Nanobody variants against a Streptomyces peptidase inhibitor

The target is a Streptomyces protein of peptidase inhibitor family I36.

Target sequence: MRSIRKVSALLAVTASVATLGLASSPAHAAVDYAGCRSGYVCIYPDASWNNSRPEHDYYTYGVHQLYDEFGVHRVFNNQTGGAVVRLCTDRAGRNCTASMGAFLYEDINLTPYNSIKLSTS

Starting nanobody sequence: QVQLVESGGGLVQAGGSLRLSCAASGFTFKINFMGWYRQAPGKQRELVAAIDSEGVTGYADFVKGRFTISRGNAKNTVYLQMNSLSVEDTAVYYCATGLKLSRPHSNEWYWGQGTQVTVSS

Predicted starting complex, target first:
Amino acid sequence: MRSIRKVSALLAVTASVATLGLASSPAHAAVDYAGCRSGYVCIYPDASWNNSRPEHDYYTYGVHQLYDEFGVHRVFNNQTGGAVVRLCTDRAGRNCTASMGAFLYEDINLTPYNSIKLSTS
Amino acid sequence: QVQLVESGGGLVQAGGSLRLSCAASGFTFKINFMGWYRQAPGKQRELVAAIDSEGVTGYADFVKGRFTISRGNAKNTVYLQMNSLSVEDTAVYYCATGLKLSRPHSNEWYWGQGTQVTVSS
Repeated sequence: MRSIRKVSALLAVTASVATLGLASSPAHAAVDYAGCRSGYVCIYPDASWNNSRPEHDYYTYGVHQLYDEFGVHRVFNNQTGGAVVRLCTDRAGRNCTASMGAFLYEDINLTPYNSIKLSTS
Repeated sequence: QVQLVESGGGLVQAGGSLRLSCAASGFTFKINFMGWYRQAPGKQRELVAAIDSEGVTGYADFVKGRFTISRGNAKNTVYLQMNSLSVEDTAVYYCATGLKLSRPHSNEWYWGQGTQVTVSS
């Protein structure tokens, strides 16, 4: 007769590991960087950090209108909590790009975009 | 496939130093950031230090000048020199890279397996 080993402790350990993997927002941006304060999305005048001098910053979730943003600009997502940013072609935050995750940047031609949208996901 | 391999963790007394190393490989797209994150038990993963593609560095406030991030000659290697360690620095340290992906994909962070740093009093 084969005795069944009660390995219940091993199952609990594996469940804990899986939970840790799901809890990750790697982009807890707790640091000011390149002149962009923690918690903000920043737009730079060109495809550079511009000596750590962004031209605009945005904090609140929701839609922010862009005015006269022509050509390639660096967009830096320095938000906390895994928050994302999207670029949108209309002024009401519709017709948007894929999201950019926190503590990432992209040099983007902003000419077709008329708003950005900050959101938790 | 992207691989990040950390080394240099271990046990050290308070006031001591460790040097972490990370080698990244297996990708053909532009690196946005390379950096170090840490996670202590029961806490969220948090940024420690980052270095961007232009060599500009950023540090979390808790670093207080004790840690230095640097890039190796191959640019796909980063180091974290950690000095004046205290028990509050005990955590798993993860090498990470933020990569620019081809559209329609979002830019994403990729993680190593982590290396344990334990600081005893």

All structures here are modeled, so read every effect on binding as a prediction rather than a measurement.

1. Binder E54 forms a salt bridge with target R74, and binder G98 grazes target L104. How would you rate E54->V with G98->D? Very harmful to binding, most likely, so the starting nanobody remains the working design. The variant cannot be placed reliably on the target. Removing a charge pair or putting an acid beside a leucine could each be responsible.

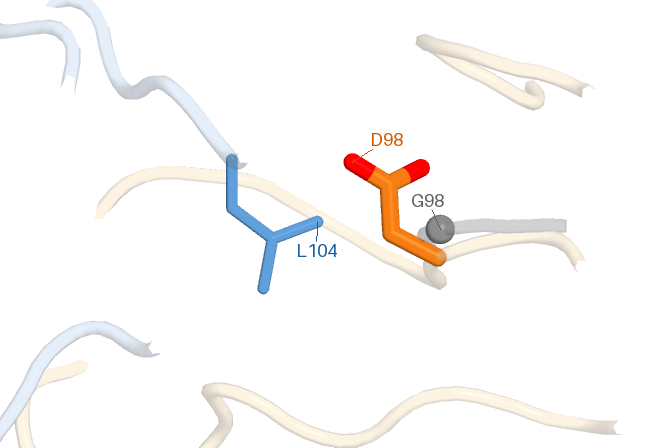
G98->D near target L104, with the variant laid onto the earlier pose (old side chain gray, new one orange, target residues blue). The close-ups each come from a single predicted structure, whose polar contacts are dashed; a bond that most other predictions lack is treated as absent in the text.

2. Binder N107 rests on target L104 and hydrogen-bonds to the target's Y105 backbone, while binder G98 hardly reaches that leucine. What is the net effect of G98->L with N107->A? A large predicted gain in binding, and this becomes the working design. In a shifted pose, L98 covers target F103 and L104, and A107 keeps the leucine contact without the hydrogen bond. Filling a hydrophobic gap probably helps, though neither swap is tested alone.

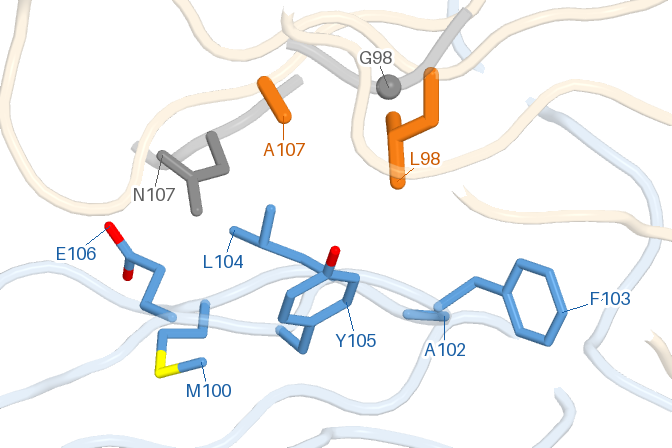
G98->L and N107->A beside target F103, L104 and Y105.

3. Binder A50 touches target F103; binder V56 meets target Y33 and W49. If only improvements are worth making, does A50->I with V56->I qualify? It doesn't; predicted binding goes down. I50 adds target Y33, but I56 loses target W49 and binder L47 leaves target F103. The added bulk may crowd neighboring contacts.

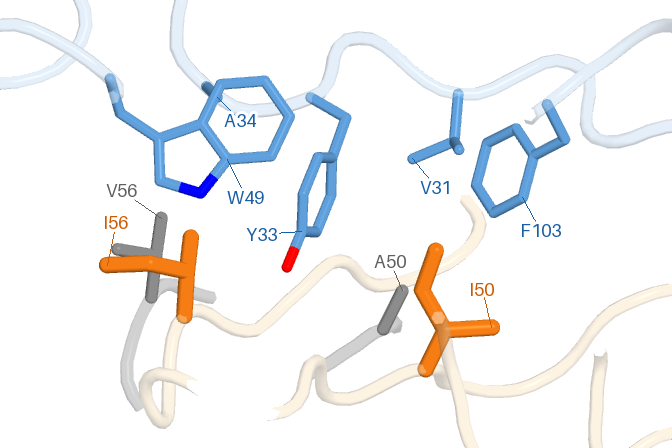
A50->I and V56->I with target Y33, W49 and F103.

4. Binder T57 skims target Y33, and binder L98 lies against target F103 and L104. Would you expect T57->L with L98->I to loosen the hold? Yes, the modeled hold loosens greatly. L57 stays peripheral, while I98 loses target F103. Branching next to the backbone may be a poor shape for reaching that ring.

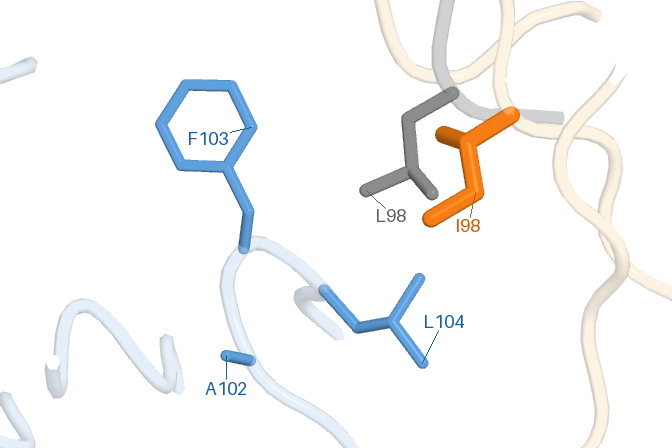
L98->I with target A102, F103 and L104.

5. Binder H105 sits against target T97, M100 and E106, hydrogen-bonding to the last; binder T57 only brushes target Y33. What is T57->W with H105->N likely to do to binding? Likely diminish it sharply. The pose moves, N105 manages just a hydrogen bond to the target's A98 backbone, and W57 gains nothing. Asparagine seems unable to reproduce histidine's mix of ring packing and polar bonding.

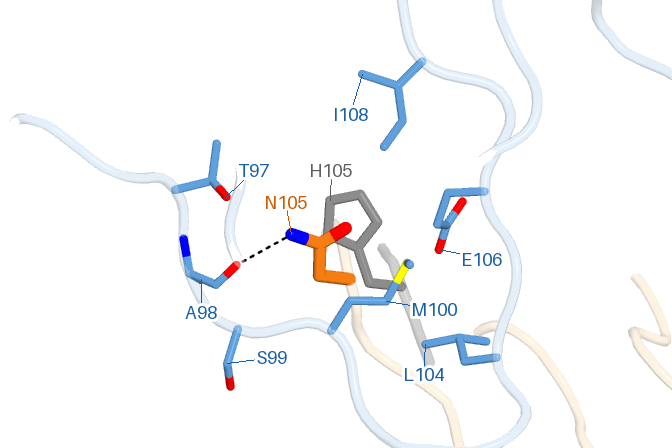
H105->N among target T97, A98, M100 and E106.

6. Binder F33 nestles among target Y33, F76, F103 and Y105, and binder V56 touches target Y33 and W49. How would you rate F33->M with V56->M? Beneficial, most likely, and both swaps enter the working design. M33 gives up target F76, while M56 adds target A34. Flexible methionines may fit this largely aromatic surface better, though their separate contributions are unknown.

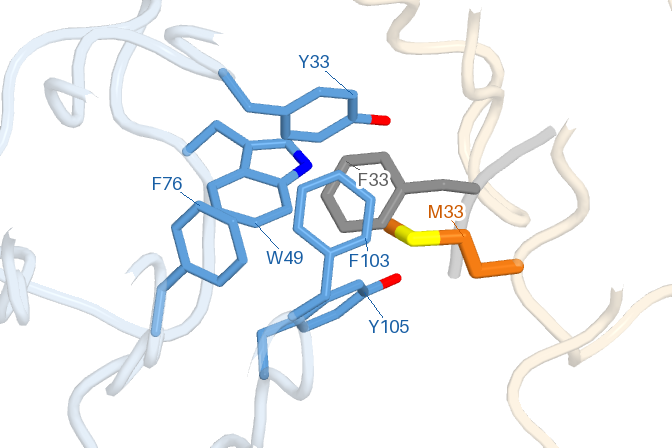
Binder F33->M amid target Y33, F76, F103 and Y105.

7. Binder D52 hydrogen-bonds to target Y33 and W49 and touches target Y105; binder Y59 grazes target V31. What is the net effect of D52->I with Y59->F? A large predicted loss in binding. No dependable pose emerges. Isoleucine's side chain cannot accept hydrogen bonds from tyrosine or tryptophan, which makes it the likelier cause.

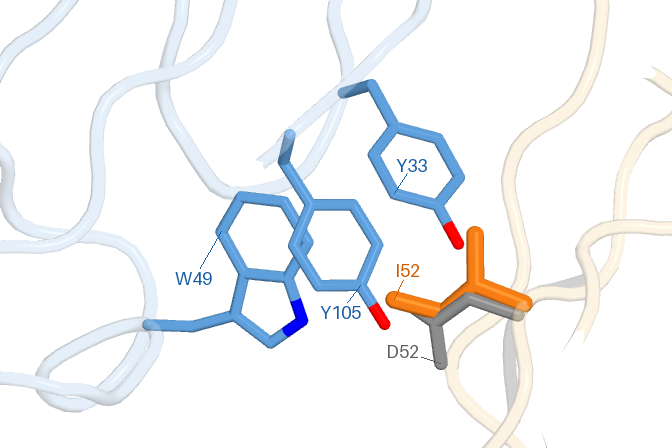
D52->I near target Y33, W49 and Y105, with the variant laid onto the earlier pose.

8. Binder L98 covers target F103 and L104, while binder K100 lies along that leucine and bonds to the target's Y105 backbone. Does L98->V with K100->I qualify as an improvement? It doesn't; computed binding drops steeply. The binder shifts, V98 scarcely reaches target L104, and I100 finds no lasting partner. Both side chains are hydrophobic but probably too short.

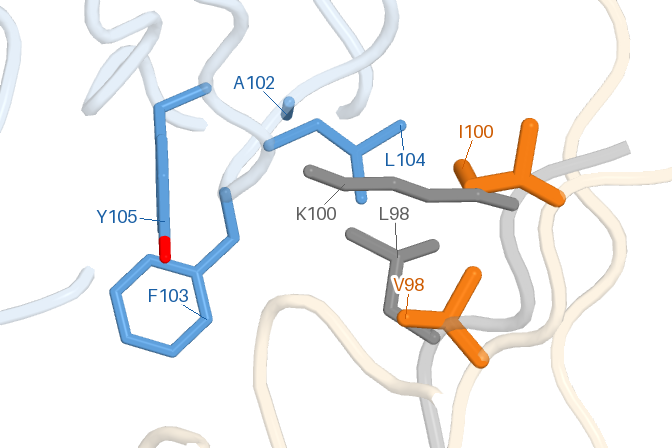
L98->V and K100->I with target F103, L104 and Y105.

9. Binder H105 bonds to target E106 and touches target T97, M100 and I108; binder A107 rests on target L104. Would you expect H105->F with A107->R to loosen the hold? Yes, it is predicted to loosen. R107 forms a salt bridge with target E106, but F105 lacks histidine's hydrogen bonds, and in the shifted pose binder M33 leaves target F103 and Y105. The new charge pairing apparently cannot repay those losses.

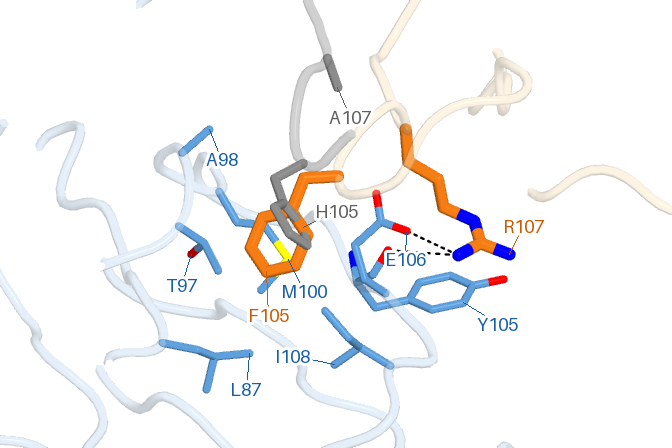
H105->F and A107->R near target T97, M100, Y105 and E106.

10. Binder W109 leans on target F103, and binder P104 skirts target A98 and E106. What is P104->V with W109->L likely to do to binding? Likely weaken it greatly. Neither new residue holds a contact, and binder H105 loses its bonds to target E106 as the pose changes. The broad tryptophan and rigid proline may help position the CDR3 loop.

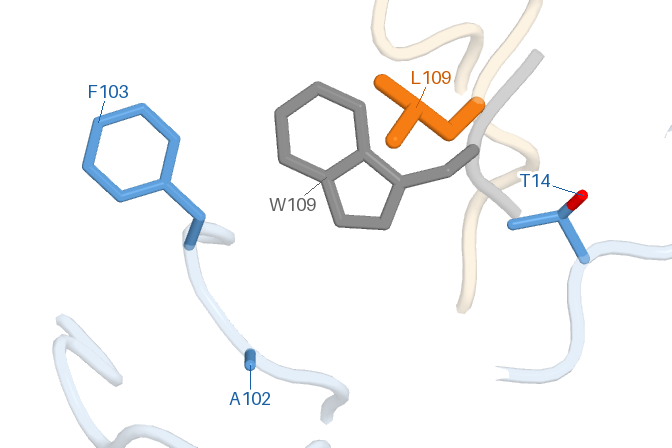
W109->L beside target A102 and F103.

11. Binder T57 lies at the edge of target Y33, and binder A107 contacts target L104. How would you rate T57->M with A107->V? Very harmful, most likely. Local contacts look unchanged and do not explain so large an effect. Elsewhere, binder D52, S53 and K100 lose interactions with target Y105, perhaps because extra bulk disturbs the fit.

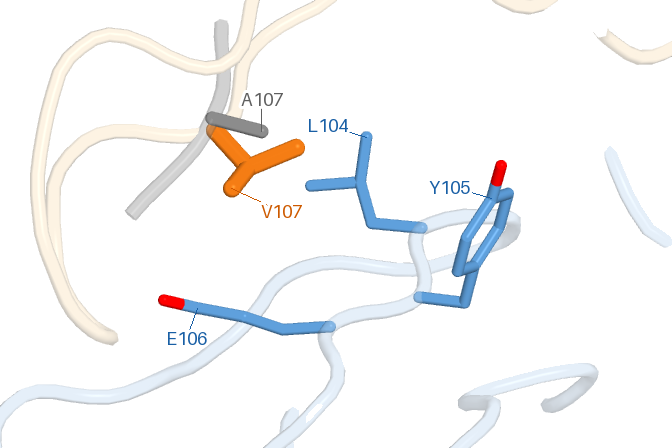
A107->V near target L104, Y105 and E106, with the old binder laid onto the new pose.

12. Binder D52 holds target Y33 and W49 through hydrogen bonds, while binder Y59 hardly meets target V31. What is the net effect of D52->E with Y59->R? A heavy loss in predicted binding, with no trustworthy pose to inspect. Glutamate keeps the charge but adds length, so exact reach may matter at binder position 52, although the arginine could also contribute.

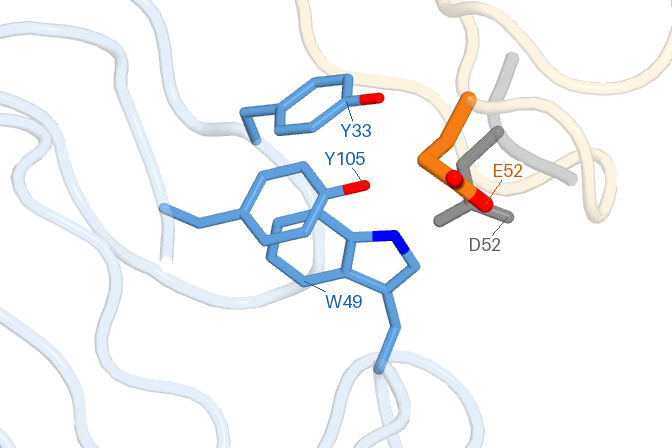
D52->E with target Y33, W49 and Y105.

13. Binder A50 sits on target F103, and binder T57 brushes target Y33. On a budget that covers only improvements, does A50->V with T57->Y qualify? It doesn't; expected binding falls. Y57 stays marginal, and V50 adds target Y33 while binder L47 loses target F103. Isoleucine does the same, suggesting limited room at binder position 50.

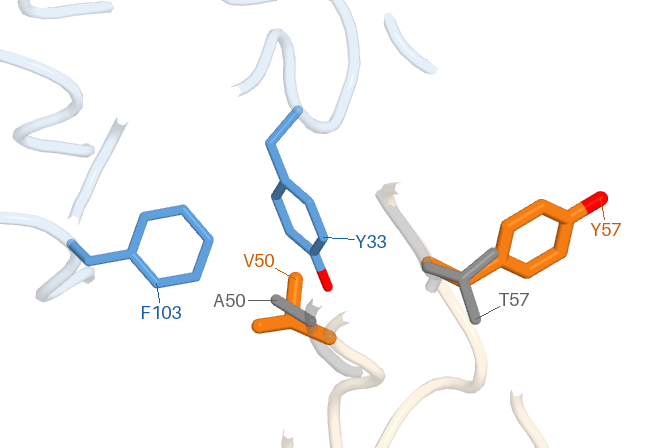
A50->V and T57->Y beside target Y33 and F103.

14. Binder E54 pairs with target R74, and binder I51 only grazes target Y33. Would you expect I51->S with E54->W to loosen the hold? No, the predicted hold is about the same, and the working design is unchanged. The pose shifts, bringing W54 and binder N32 against target Y105, while S51 stays peripheral. The new packing may offset the missing salt bridge and other lost contacts.

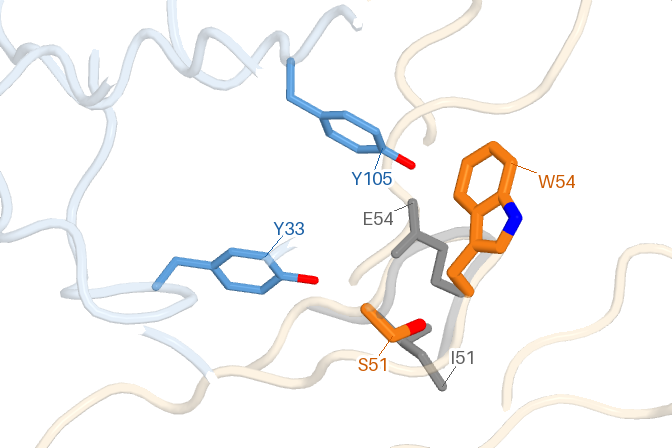
I51->S and E54->W near target Y33 and Y105, with the old binder laid onto the new pose.

15. Binder H105 engages target T97, M100, E106 and I108, and binder A107 touches target L104. What is H105->S with A107->W likely to do to binding? Likely reduce it severely. S105 has no stable contact, W107 reaches no new partner, and binder L98 and K100 lose contacts. Serine is probably too small for its site, and tryptophan may be too large for its own.

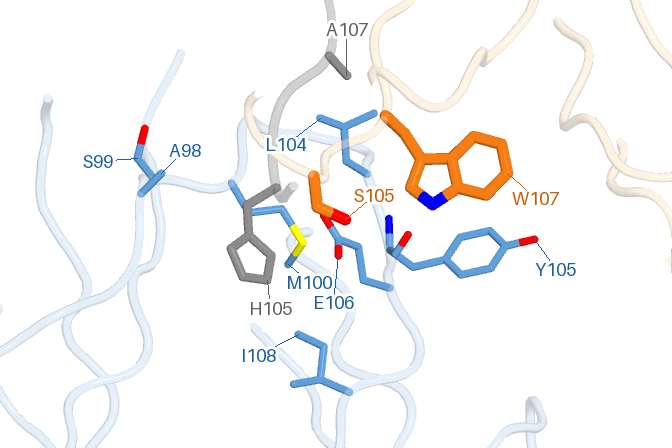
H105->S and A107->W with target M100, L104, Y105 and E106.

16. Binder S53 hydrogen-bonds to target Y105; binder M56 touches target Y33, A34 and W49, and its backbone bonds to that Y33. How would you rate S53->P with M56->P? Beneficial, most likely, and the working design takes both swaps. Those hydrogen bonds disappear and P53 only skims target Y105, but binder D52 now bonds to it, and P56 retains target A34 and W49. The prolines may stiffen CDR2 in a suitable shape.

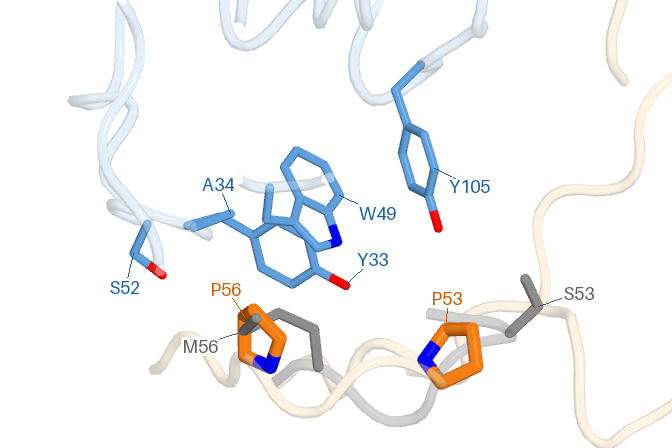
S53->P and M56->P with target Y33, A34, W49 and Y105.

17. Binder L98 lies on target F103 and L104, and binder H105 touches target T97 and M100 while bonding to target E106. What is the net effect of L98->N with H105->F? A large loss in computed binding. In a shifted pose, F105 spreads onto target V85, R86 and L87, among others, but lacks the side-chain bond to target E106, and N98 loses target F103. Wider packing seemingly cannot compensate for that missing bond and a polar group on a hydrophobic patch.

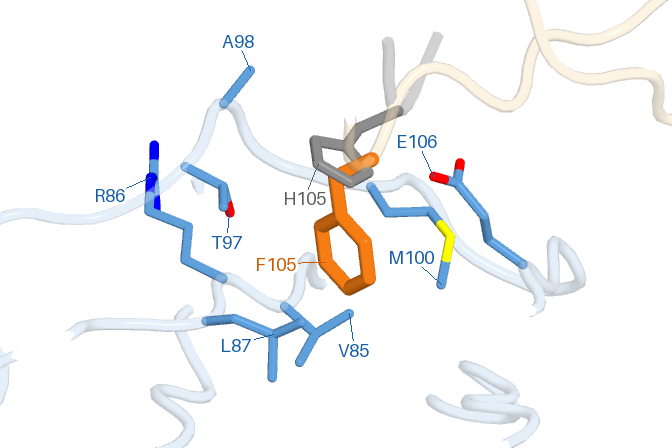
H105->F among target V85, R86, L87, M100 and E106.

The best design overall is variant 16, which is predicted to bind far better than the start. It carries F33->M, S53->P, V56->P, G98->L and N107->A.

Final sequence: QVQLVESGGGLVQAGGSLRLSCAASGFTFKINMMGWYRQAPGKQRELVAAIDPEGPTGYADFVKGRFTISRGNAKNTVYLQMNSLSVEDTAVYYCATLLKLSRPHSAEWYWGQGTQVTVSS

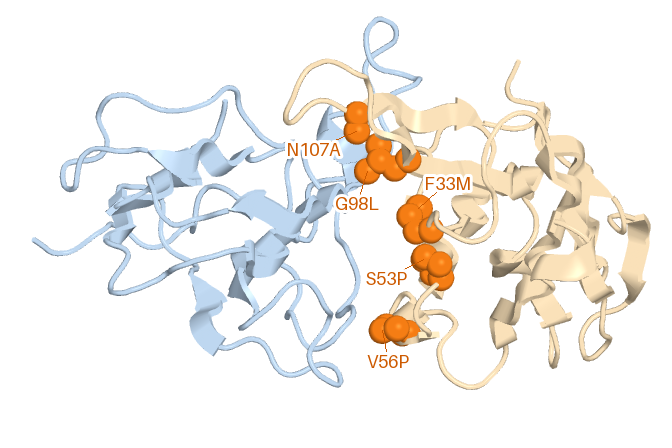
The whole final complex, with the target pale blue, the binder pale orange and side chains that differ from the start as orange spheres.

The predictions favor a binder that covers target F103 and L104 with well-fitted nonpolar groups: leucine at binder position 98, tryptophan at 109, a small alanine at 107 and the long stem of lysine at 100, supported by methionine at 33. They also favor precise polar anchors, with binder D52 bonding to target Y33, W49 and Y105, and binder H105 to target E106. In CDR2, prolines at 53 and 56 do well together, while the salt bridge from binder E54 appears replaceable.

Because the swaps come in pairs, preferences at single positions remain inferences. With that caution, the predictions argue against enlarging binder positions 50, 57 or 107, putting polar or beta-branched residues at 98, and replacing binder D52 or H105, even with a side chain that keeps the charge or touches more of the target.